The target was a type II toxin-antitoxin system toxin of the death-on-curing family, from Francisella.

Target sequence: MILELIKTFSYTWFSLQSYDEQKFPKTDTTSDIDISIKNLYQDLQQLKADLINKKEANPLFAQEKSKGNLESIVNNVFQNVFGQELYPSVEEKSAHLLYFIIKNHPFNDGNKRSGAFAFIWLLQKF

Starting binder sequence: VWRRLLRPPDSPAGERARRLALGYLMGAIAEAVEQDRPPVLPDPAEMTPERAEAGDRRLRRLLQ

Backbone model:
Amino acid sequence: MILELIKTFSYTWFSLQSYDEQKFPKTDTTSDIDISIKNLYQDLQQLKADLINKKEANPLFAQEKSKGNLESIVNNVFQNVFGQELYPSVEEKSAHLLYFIIKNHPFNDGNKRSGAFAFIWLLQKF
Amino acid sequence: VWRRLLRPPDSPAGERARRLALGYLMGAIAEAVEQDRPPVLPDPAEMTPERAEAGDRRLRRLLQ
Repeated sequence: MILELIKTFSYTWFSLQSYDEQKFPKTDTTSDIDISIKNLYQDLQQLKADLINKKEANPLFAQEKSKGNLESIVNNVFQNVFGQELYPSVEEKSAHLLYFIIKNHPFNDGNKRSGAFAFIWLLQKF
Repeated sequence: VWRRLLRPPDSPAGERARRLALGYLMGAIAEAVEQDRPPVLPDPAEMTPERAEAGDRRLRRLLQ
């Protein structure tokens, strides 16, 4: 299951990333964290819909236990402390994003799969 | 360094290299989760196919 997930998102994101990079040079800034959270949540909801269609998830997949749980984790990962990024590289940010999603369990179900998705999703953005 | 390993040339060899790098990186994160410790990025210079495959197995066990 997870290998298929990685394969699926790698192919899809690689194709989209190559197309967007040719037309859209927006890799200079990390200041749009709110936009990134919306995009992550929207893509997670697309993953949920796909998994429900395959009978591999239910409506609780990627449903926050409390409003703002995902946002809090993302903000924590992207935060600056004393004027410096807590996790300076995209790789460190992605690693902690996956870690906190699994450990903090922000969703009612699918925390591990959502974490793996978010990891690959963030890596492919930068 | 990791960024370049995860964005290789668009080719069959590049695709395979990316999958190995993902396995190695995500395996280290899975280990950190199992040990209840913050993740520390592994050294990309120490990546081998065997270590990448071991990482993939650890990740699969975590996600079961």

All structures and changes in binding described here were computed, not measured.

The first candidate carried R4->E and D56->E, which together were predicted to favor binding. Binder position 4, in helix 1, had no stable contact before or after, and position 56, in helix 3, gave up a faint touch on target L3. Elsewhere, binder L6 gained contact with target E91 and binder A32 with target Y99, while other contacts lapsed. Both substitutions made the binder more acidic or kept it so, but their own contacts did not explain the gain. This candidate became the parent sequence, the best design so far and the basis for further substitutions.

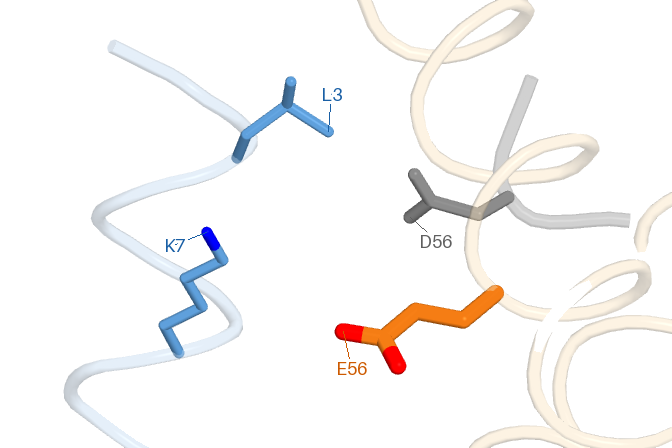
Binder D56->E near target L3 and K7, with the old side chain in gray, the new one in orange and target residues in blue. Dashes in these pictures mark polar contacts in a single prediction; the text counts only contacts that most of the models share.

The expectation for L22->K with L63->R was a large weakening of binding. Binder L22, in helix 2, had rested against target F119 and I120, and L63, in helix 3, against target I2, I102 and K112. The candidate could not be placed reliably on the target. Putting charges on these mostly nonpolar surfaces was a plausible cause, though neither substitution was isolated.

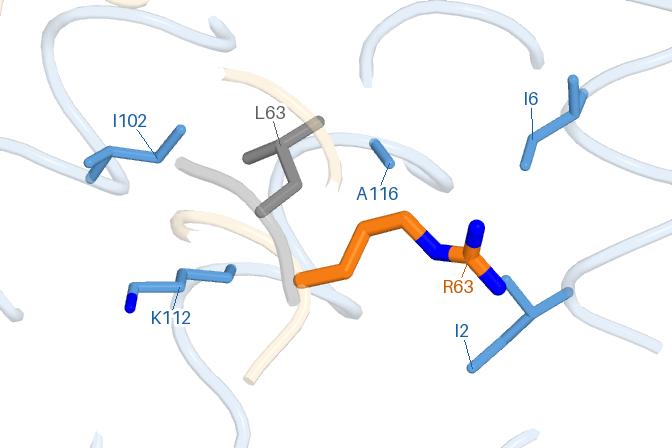
Binder L63->R with target I2, I6, I102, K112 and A116.

With L59->M, the binder was modelled as roughly on par with the parent sequence. Leucine and methionine alike only grazed target L98 from helix 3, and the pose shifted with an exchange of contacts elsewhere. This marginal site apparently tolerated another flexible, nonpolar side chain, and the parent sequence was retained.

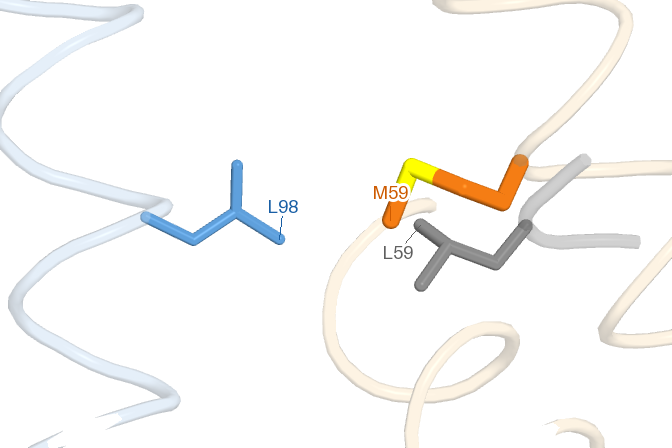
Binder L59->M beside target L98.

D36->E and P38->V, in the binder loop after helix 2, were predicted to disfavor binding. Glutamate preserved the salt bridge to target K103. Valine reached target A95, H96 and Y99, where proline had met only Y99, but the pose moved and binder R7 lost its hold on target F126. Broader local contact had not improved the design.

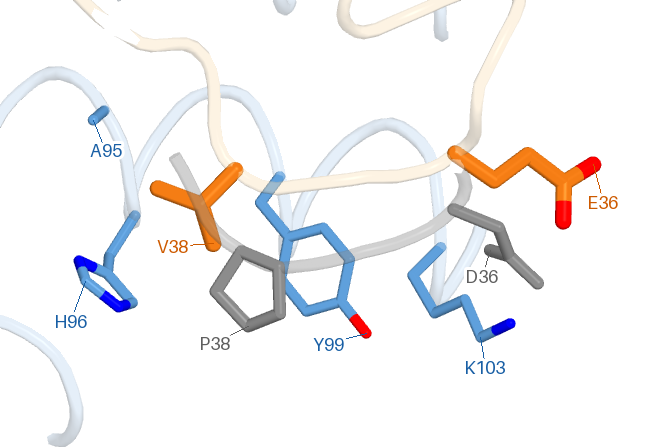
Binder P38->V and D36->E with target A95, H96, Y99 and K103.

R3->Y combined with L22->E was expected to weaken binding greatly. In a shifted pose, binder Y3 in helix 1 lay against target F126, whereas arginine had skimmed target V90 and E91. Binder E22 left the F119 and I120 patch of the target for K7. Charges of both signs at position 22 had now accompanied large predicted losses, suggesting a need for a nonpolar residue, although each came with a second substitution.

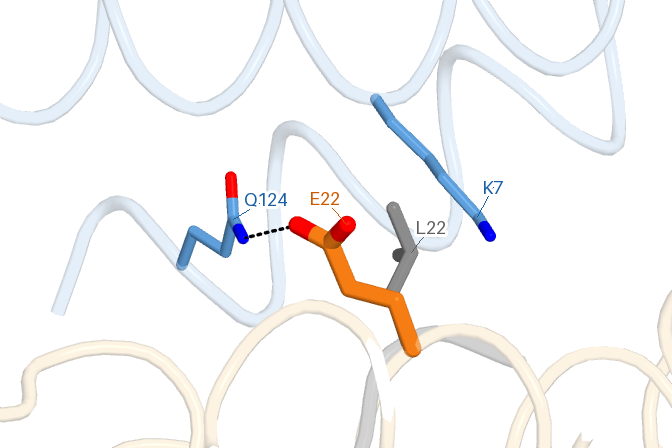
Binder L22->E with target K7 and Q124, the old binder laid onto the new pose.

P38->L alone gave a binder modelled as looser than the parent sequence. Like valine, leucine spread across target A95, H96 and Y99, while the pose shifted and binder L6 and R7 parted from target E91 and F126, respectively. Proline restricts backbone rotation, and its value here probably lay in shaping the loop.

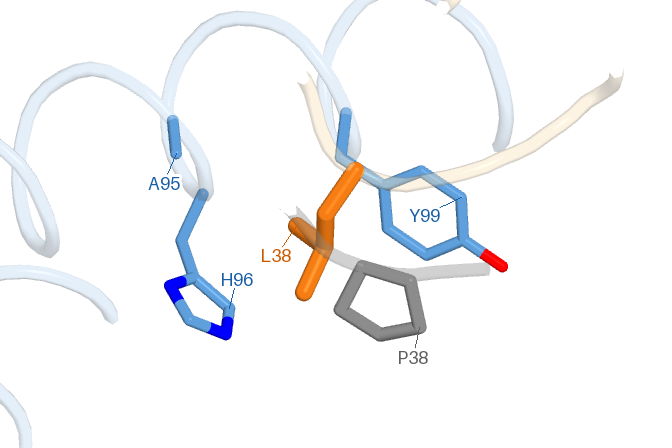
Binder P38->L with target A95, H96 and Y99.

The pair M26->Y and P38->I was predicted to disfavor binding. Binder M26, in helix 2, had been in light contact with target I6 and F119; tyrosine lay against target L3 and I120 and hydrogen-bonded to the L3 backbone. Isoleucine covered the same residues as the earlier replacements for P38, and the pose again moved. Losing the proline may have been enough to account for the result, leaving the tyrosine's effect unknown.

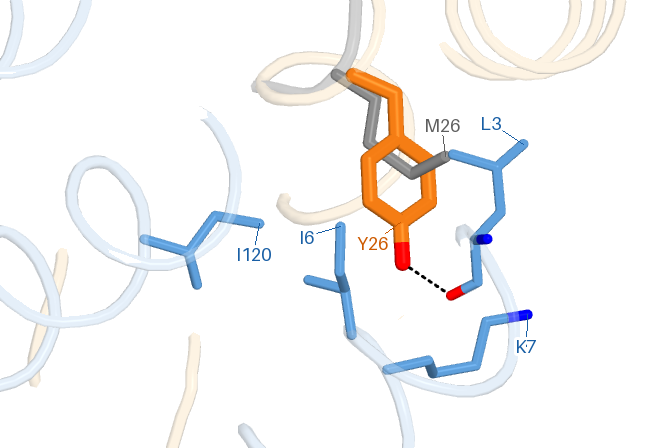
Binder M26->Y with target L3, I6, K7 and I120, the old binder laid onto the new pose.

The expectation for A17->T with I29->V, both in helix 2, was stronger binding. Binder position 17 made no lasting contact in either form. Valine at 29 kept target A95 and L98 but exchanged F119 for Y99. As the pose adjusted, binder M26 settled against target A116 and F119, and binder V33 against Y99. The smaller side chain may have let the helix seat better, though a contribution from threonine could not be excluded. Both substitutions entered the parent sequence.

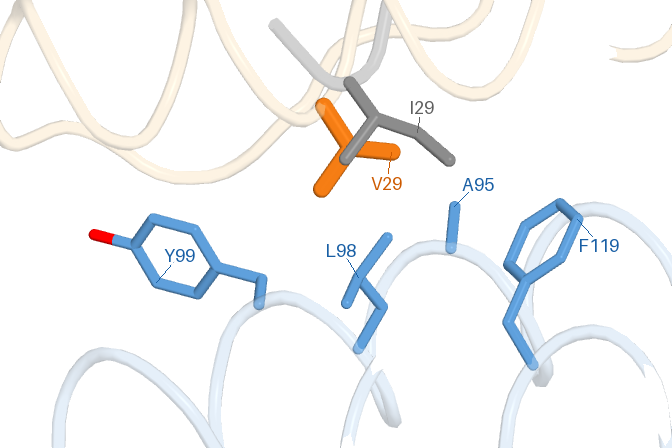
Binder I29->V among target A95, L98, Y99 and F119.

With R19->Y and R61->M, the binder was modelled as looser than this new parent sequence. Neither position, in helices 2 and 3 respectively, held a stable target contact before or after. Elsewhere, binder L6 lost target L123 and binder M26 lost target A116, while other contacts formed. Any effect of removing the arginines was presumably indirect.

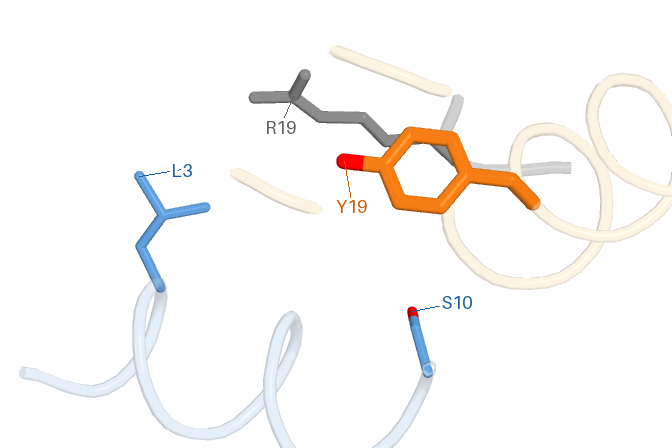
Binder R19->Y with target L3 and S10.

L25->I, within the binding face of helix 2, was predicted to disfavor binding strongly. Leucine had touched target E91 and F119, whereas isoleucine kept only F119, and binder L62 also lost target I102. The two residues are isomers, but isoleucine branches next to the backbone and is less comfortable in a helix. The site therefore seemed to depend on shape as well as hydrophobicity.

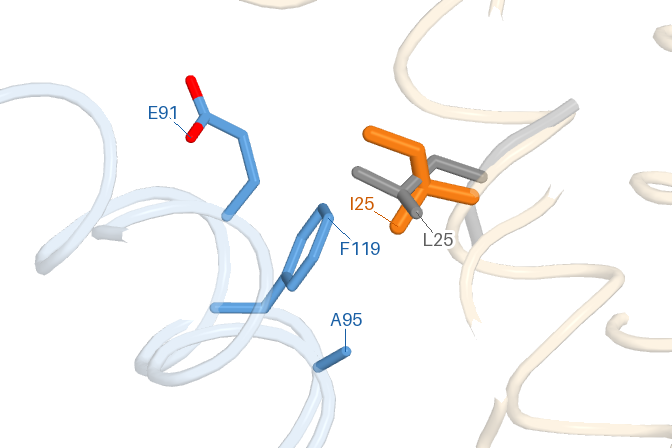
Binder L25->I with target E91, A95 and F119.

L25->I together with L62->V was expected to weaken binding greatly. Binder I25 again missed target E91. In helix 3, V62 kept the backbone hydrogen bond to target K112 but fell short of I102, and binder M26 came away from target A116 and F119. Since L25->I had been so costly alone, the result said little about the valine.

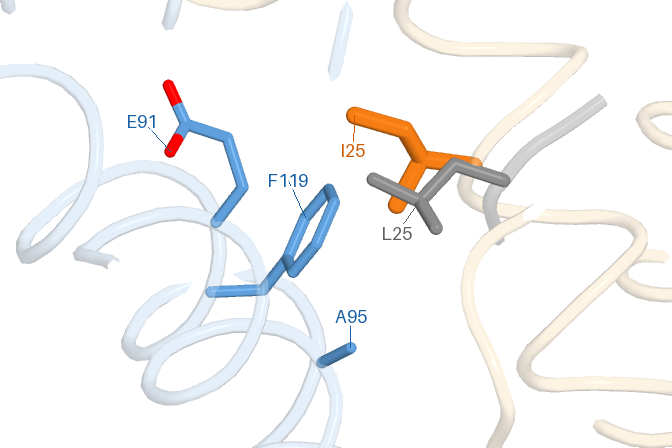
Binder L25->I, from the candidate also carrying L62->V, with target E91, A95 and F119.

The candidate with R19->Q and P38->V was modelled as looser than the parent sequence. Binder position 19 remained without a stable partner, and valine merely brushed target H96 and Y99, as proline did in this parent. Binder P39 gained a backbone hydrogen bond to target H96, while binder R7 lost its bond to target F126. The nearly unchanged contacts at 38 were consistent with a conformational role for proline, though R19->Q may have contributed.

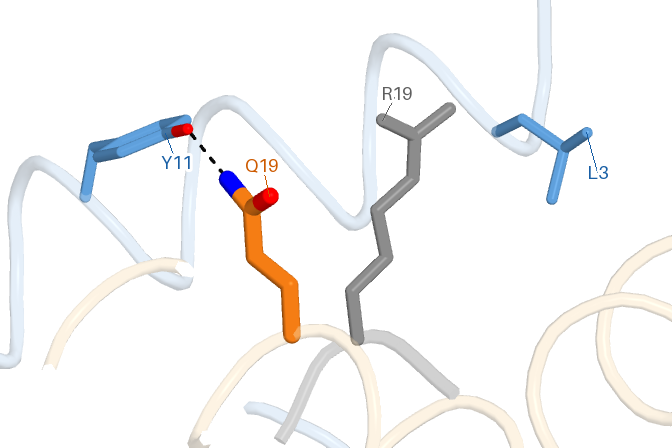
Binder R19->Q with target L3 and Y11.

L59->F and L62->A, both in helix 3, were predicted to disfavor binding. Phenylalanine engaged target I2 and L98, where leucine had only skimmed I6. Alanine retained the backbone bond to target K112 but could not reach I102. The ring may have crowded the site, or alanine may have left too much space; the pair did not distinguish these possibilities.

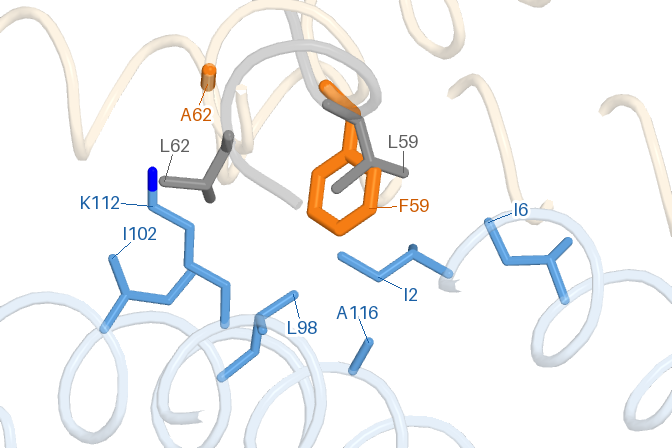
Binder L59->F and L62->A with target I2, I6, L98, I102, K112 and A116.

The expectation for V29->Y with L62->F was much weaker binding. Binder Y29 kept target A95 and L98 but traded Y99 for F119, and F62 lay against target I102 and K112 with its backbone bond intact. Binder A32 and R37 both lost target Y99, and binder L41 lost target E92. Added aromatic bulk may have displaced the end of helix 2 and the following loop.

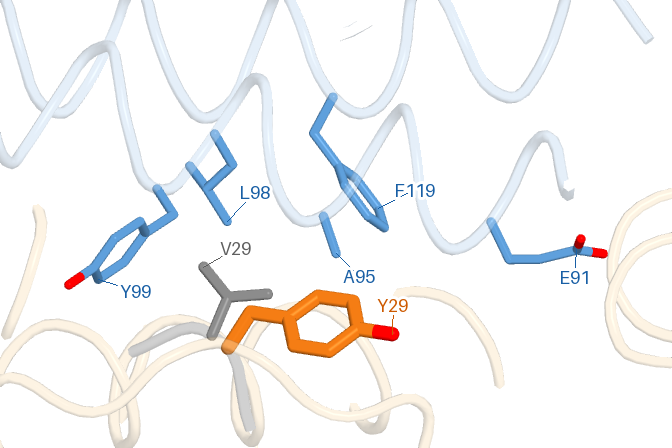
Binder V29->Y with target E91, A95, L98, Y99 and F119.

With W2->Y and L62->Y, the binder was modelled as far looser than the parent sequence. In helix 1, tyrosine failed to keep the tryptophan's contact with target E91. Binder Y62 still met target I102 but lost the backbone bond to K112, and the shifted pose separated binder M26 from target A116 and F119. An aromatic residue at 62 seemed poorly accommodated, although neither ring had been tried alone.

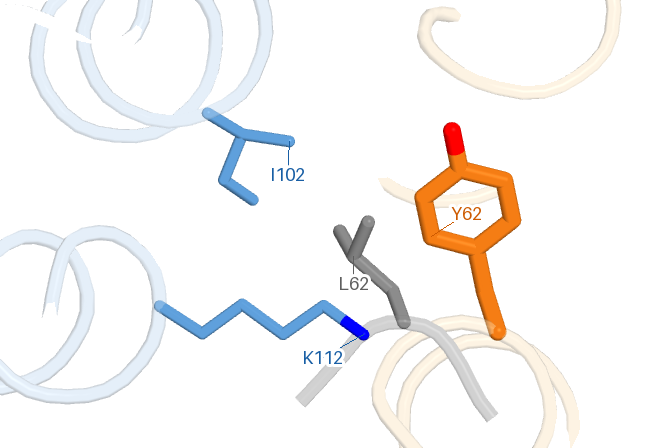
Binder L62->Y beside target I102 and K112.

V1->S, at the binder's N-terminus, was predicted to favor binding. Neither residue had a stable target contact, and the only change elsewhere was loss of the hydrogen bond from binder R7 to the backbone of target F126, which was evidently dispensable. A small polar residue suits an exposed helix start, but the contacts did not explain the gain. S1 was carried into the parent sequence.

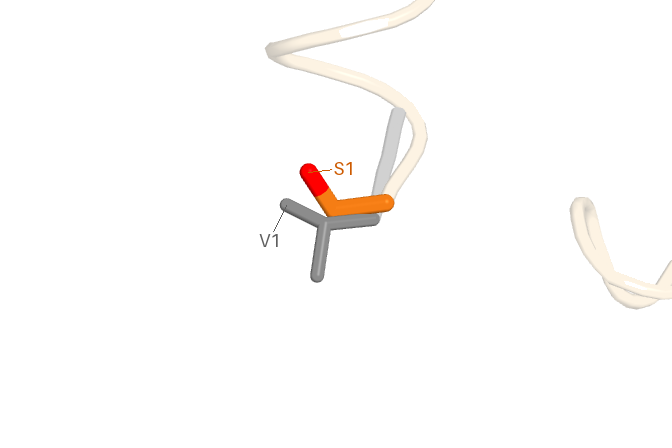
Binder V1->S, with no target residue close enough to be drawn.

L62->V on its own was expected to leave binding about the same. Valine gave up target I102 and preserved the backbone bond to K112, while contacts along binder helices 1 and 2 were reshuffled. Reaching I102 from this position thus appeared inessential, which further implicated L25->I in the earlier pairing. The parent sequence kept its leucine.

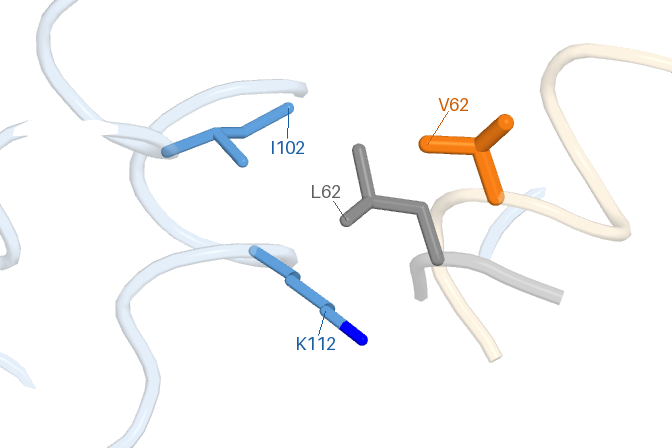
Binder L62->V beside target I102 and K112.

P39->E with L59->I gave a binder modelled as looser than the parent sequence. Binder P39 had nestled against target A95, H96 and Y99 from the loop, whereas glutamate only grazed H96. Isoleucine at 59 exchanged contact with target I2 for a faint touch on L98. Replacing a rigid, nonpolar ring with a flexible, charged chain was a plausible cause, though it was not isolated.

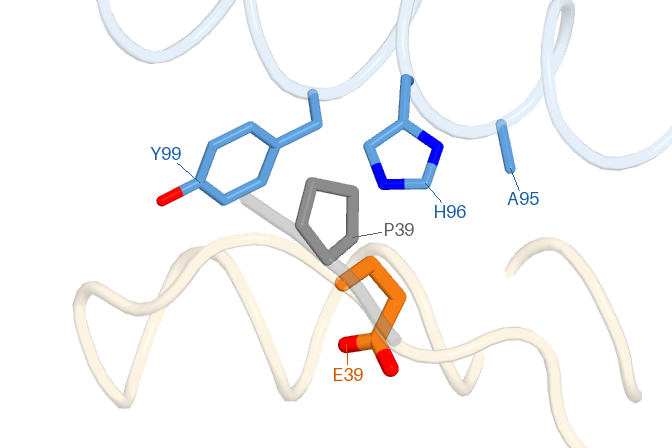
Binder P39->E with target A95, H96 and Y99.

The best design overall carried V1->S, R4->E, A17->T, I29->V and D56->E. It was predicted to bind far better than the starting binder, with a confidently modelled interface.

Final binder sequence: SWRELLRPPDSPAGERTRRLALGYLMGAVAEAVEQDRPPVLPDPAEMTPERAEAGERRLRRLLQ

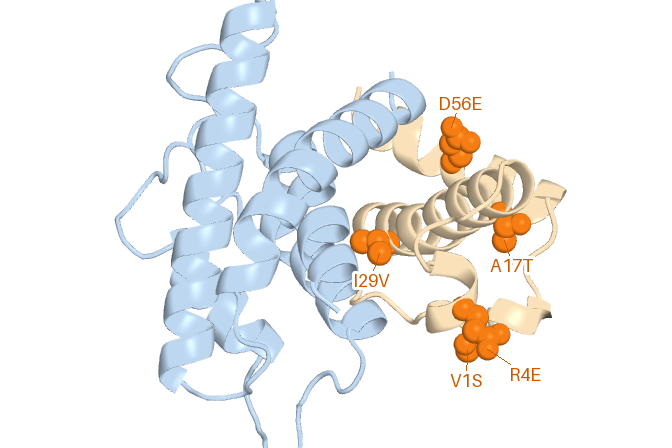
The whole final complex, with the target in pale blue, the binder in pale orange and side chains that differ from the start as orange spheres.

For this target, the predictions favored a closely fitted, nonpolar face on binder helix 2, with L25 and M26 against target F119, V29 against target A95, L98 and Y99, and A32 and V33 also against Y99. Leucine at 25 was the clearest requirement, and the best design had a small branched residue at 29. In the loop, the predictions favored prolines at 38 and 39, alongside the salt bridge from binder D36 to target K103 and the backbone bond from binder R37 to target Y99.

On either side, binder W2, R3 and L41 gathered around target E91, with R3 forming a salt bridge, and binder L6 covered target L123. Helix 3 brought E56, L59 and L63 against target I2 and hydrogen-bonded to target K112 through the backbone of position 62. Moderate aliphatic side chains suited this end: leucine or methionine at 59, and leucine or valine at 62.

The predictions argued most directly against isoleucine at 25 and against replacing P38. On the weaker evidence of paired substitutions, they also disfavored charges at 22, 39 and 63, aromatic rings at 29, 59 and 62, and loss of R19. Additional contacts alone were a poor guide, since several candidates gained them and still fared worse.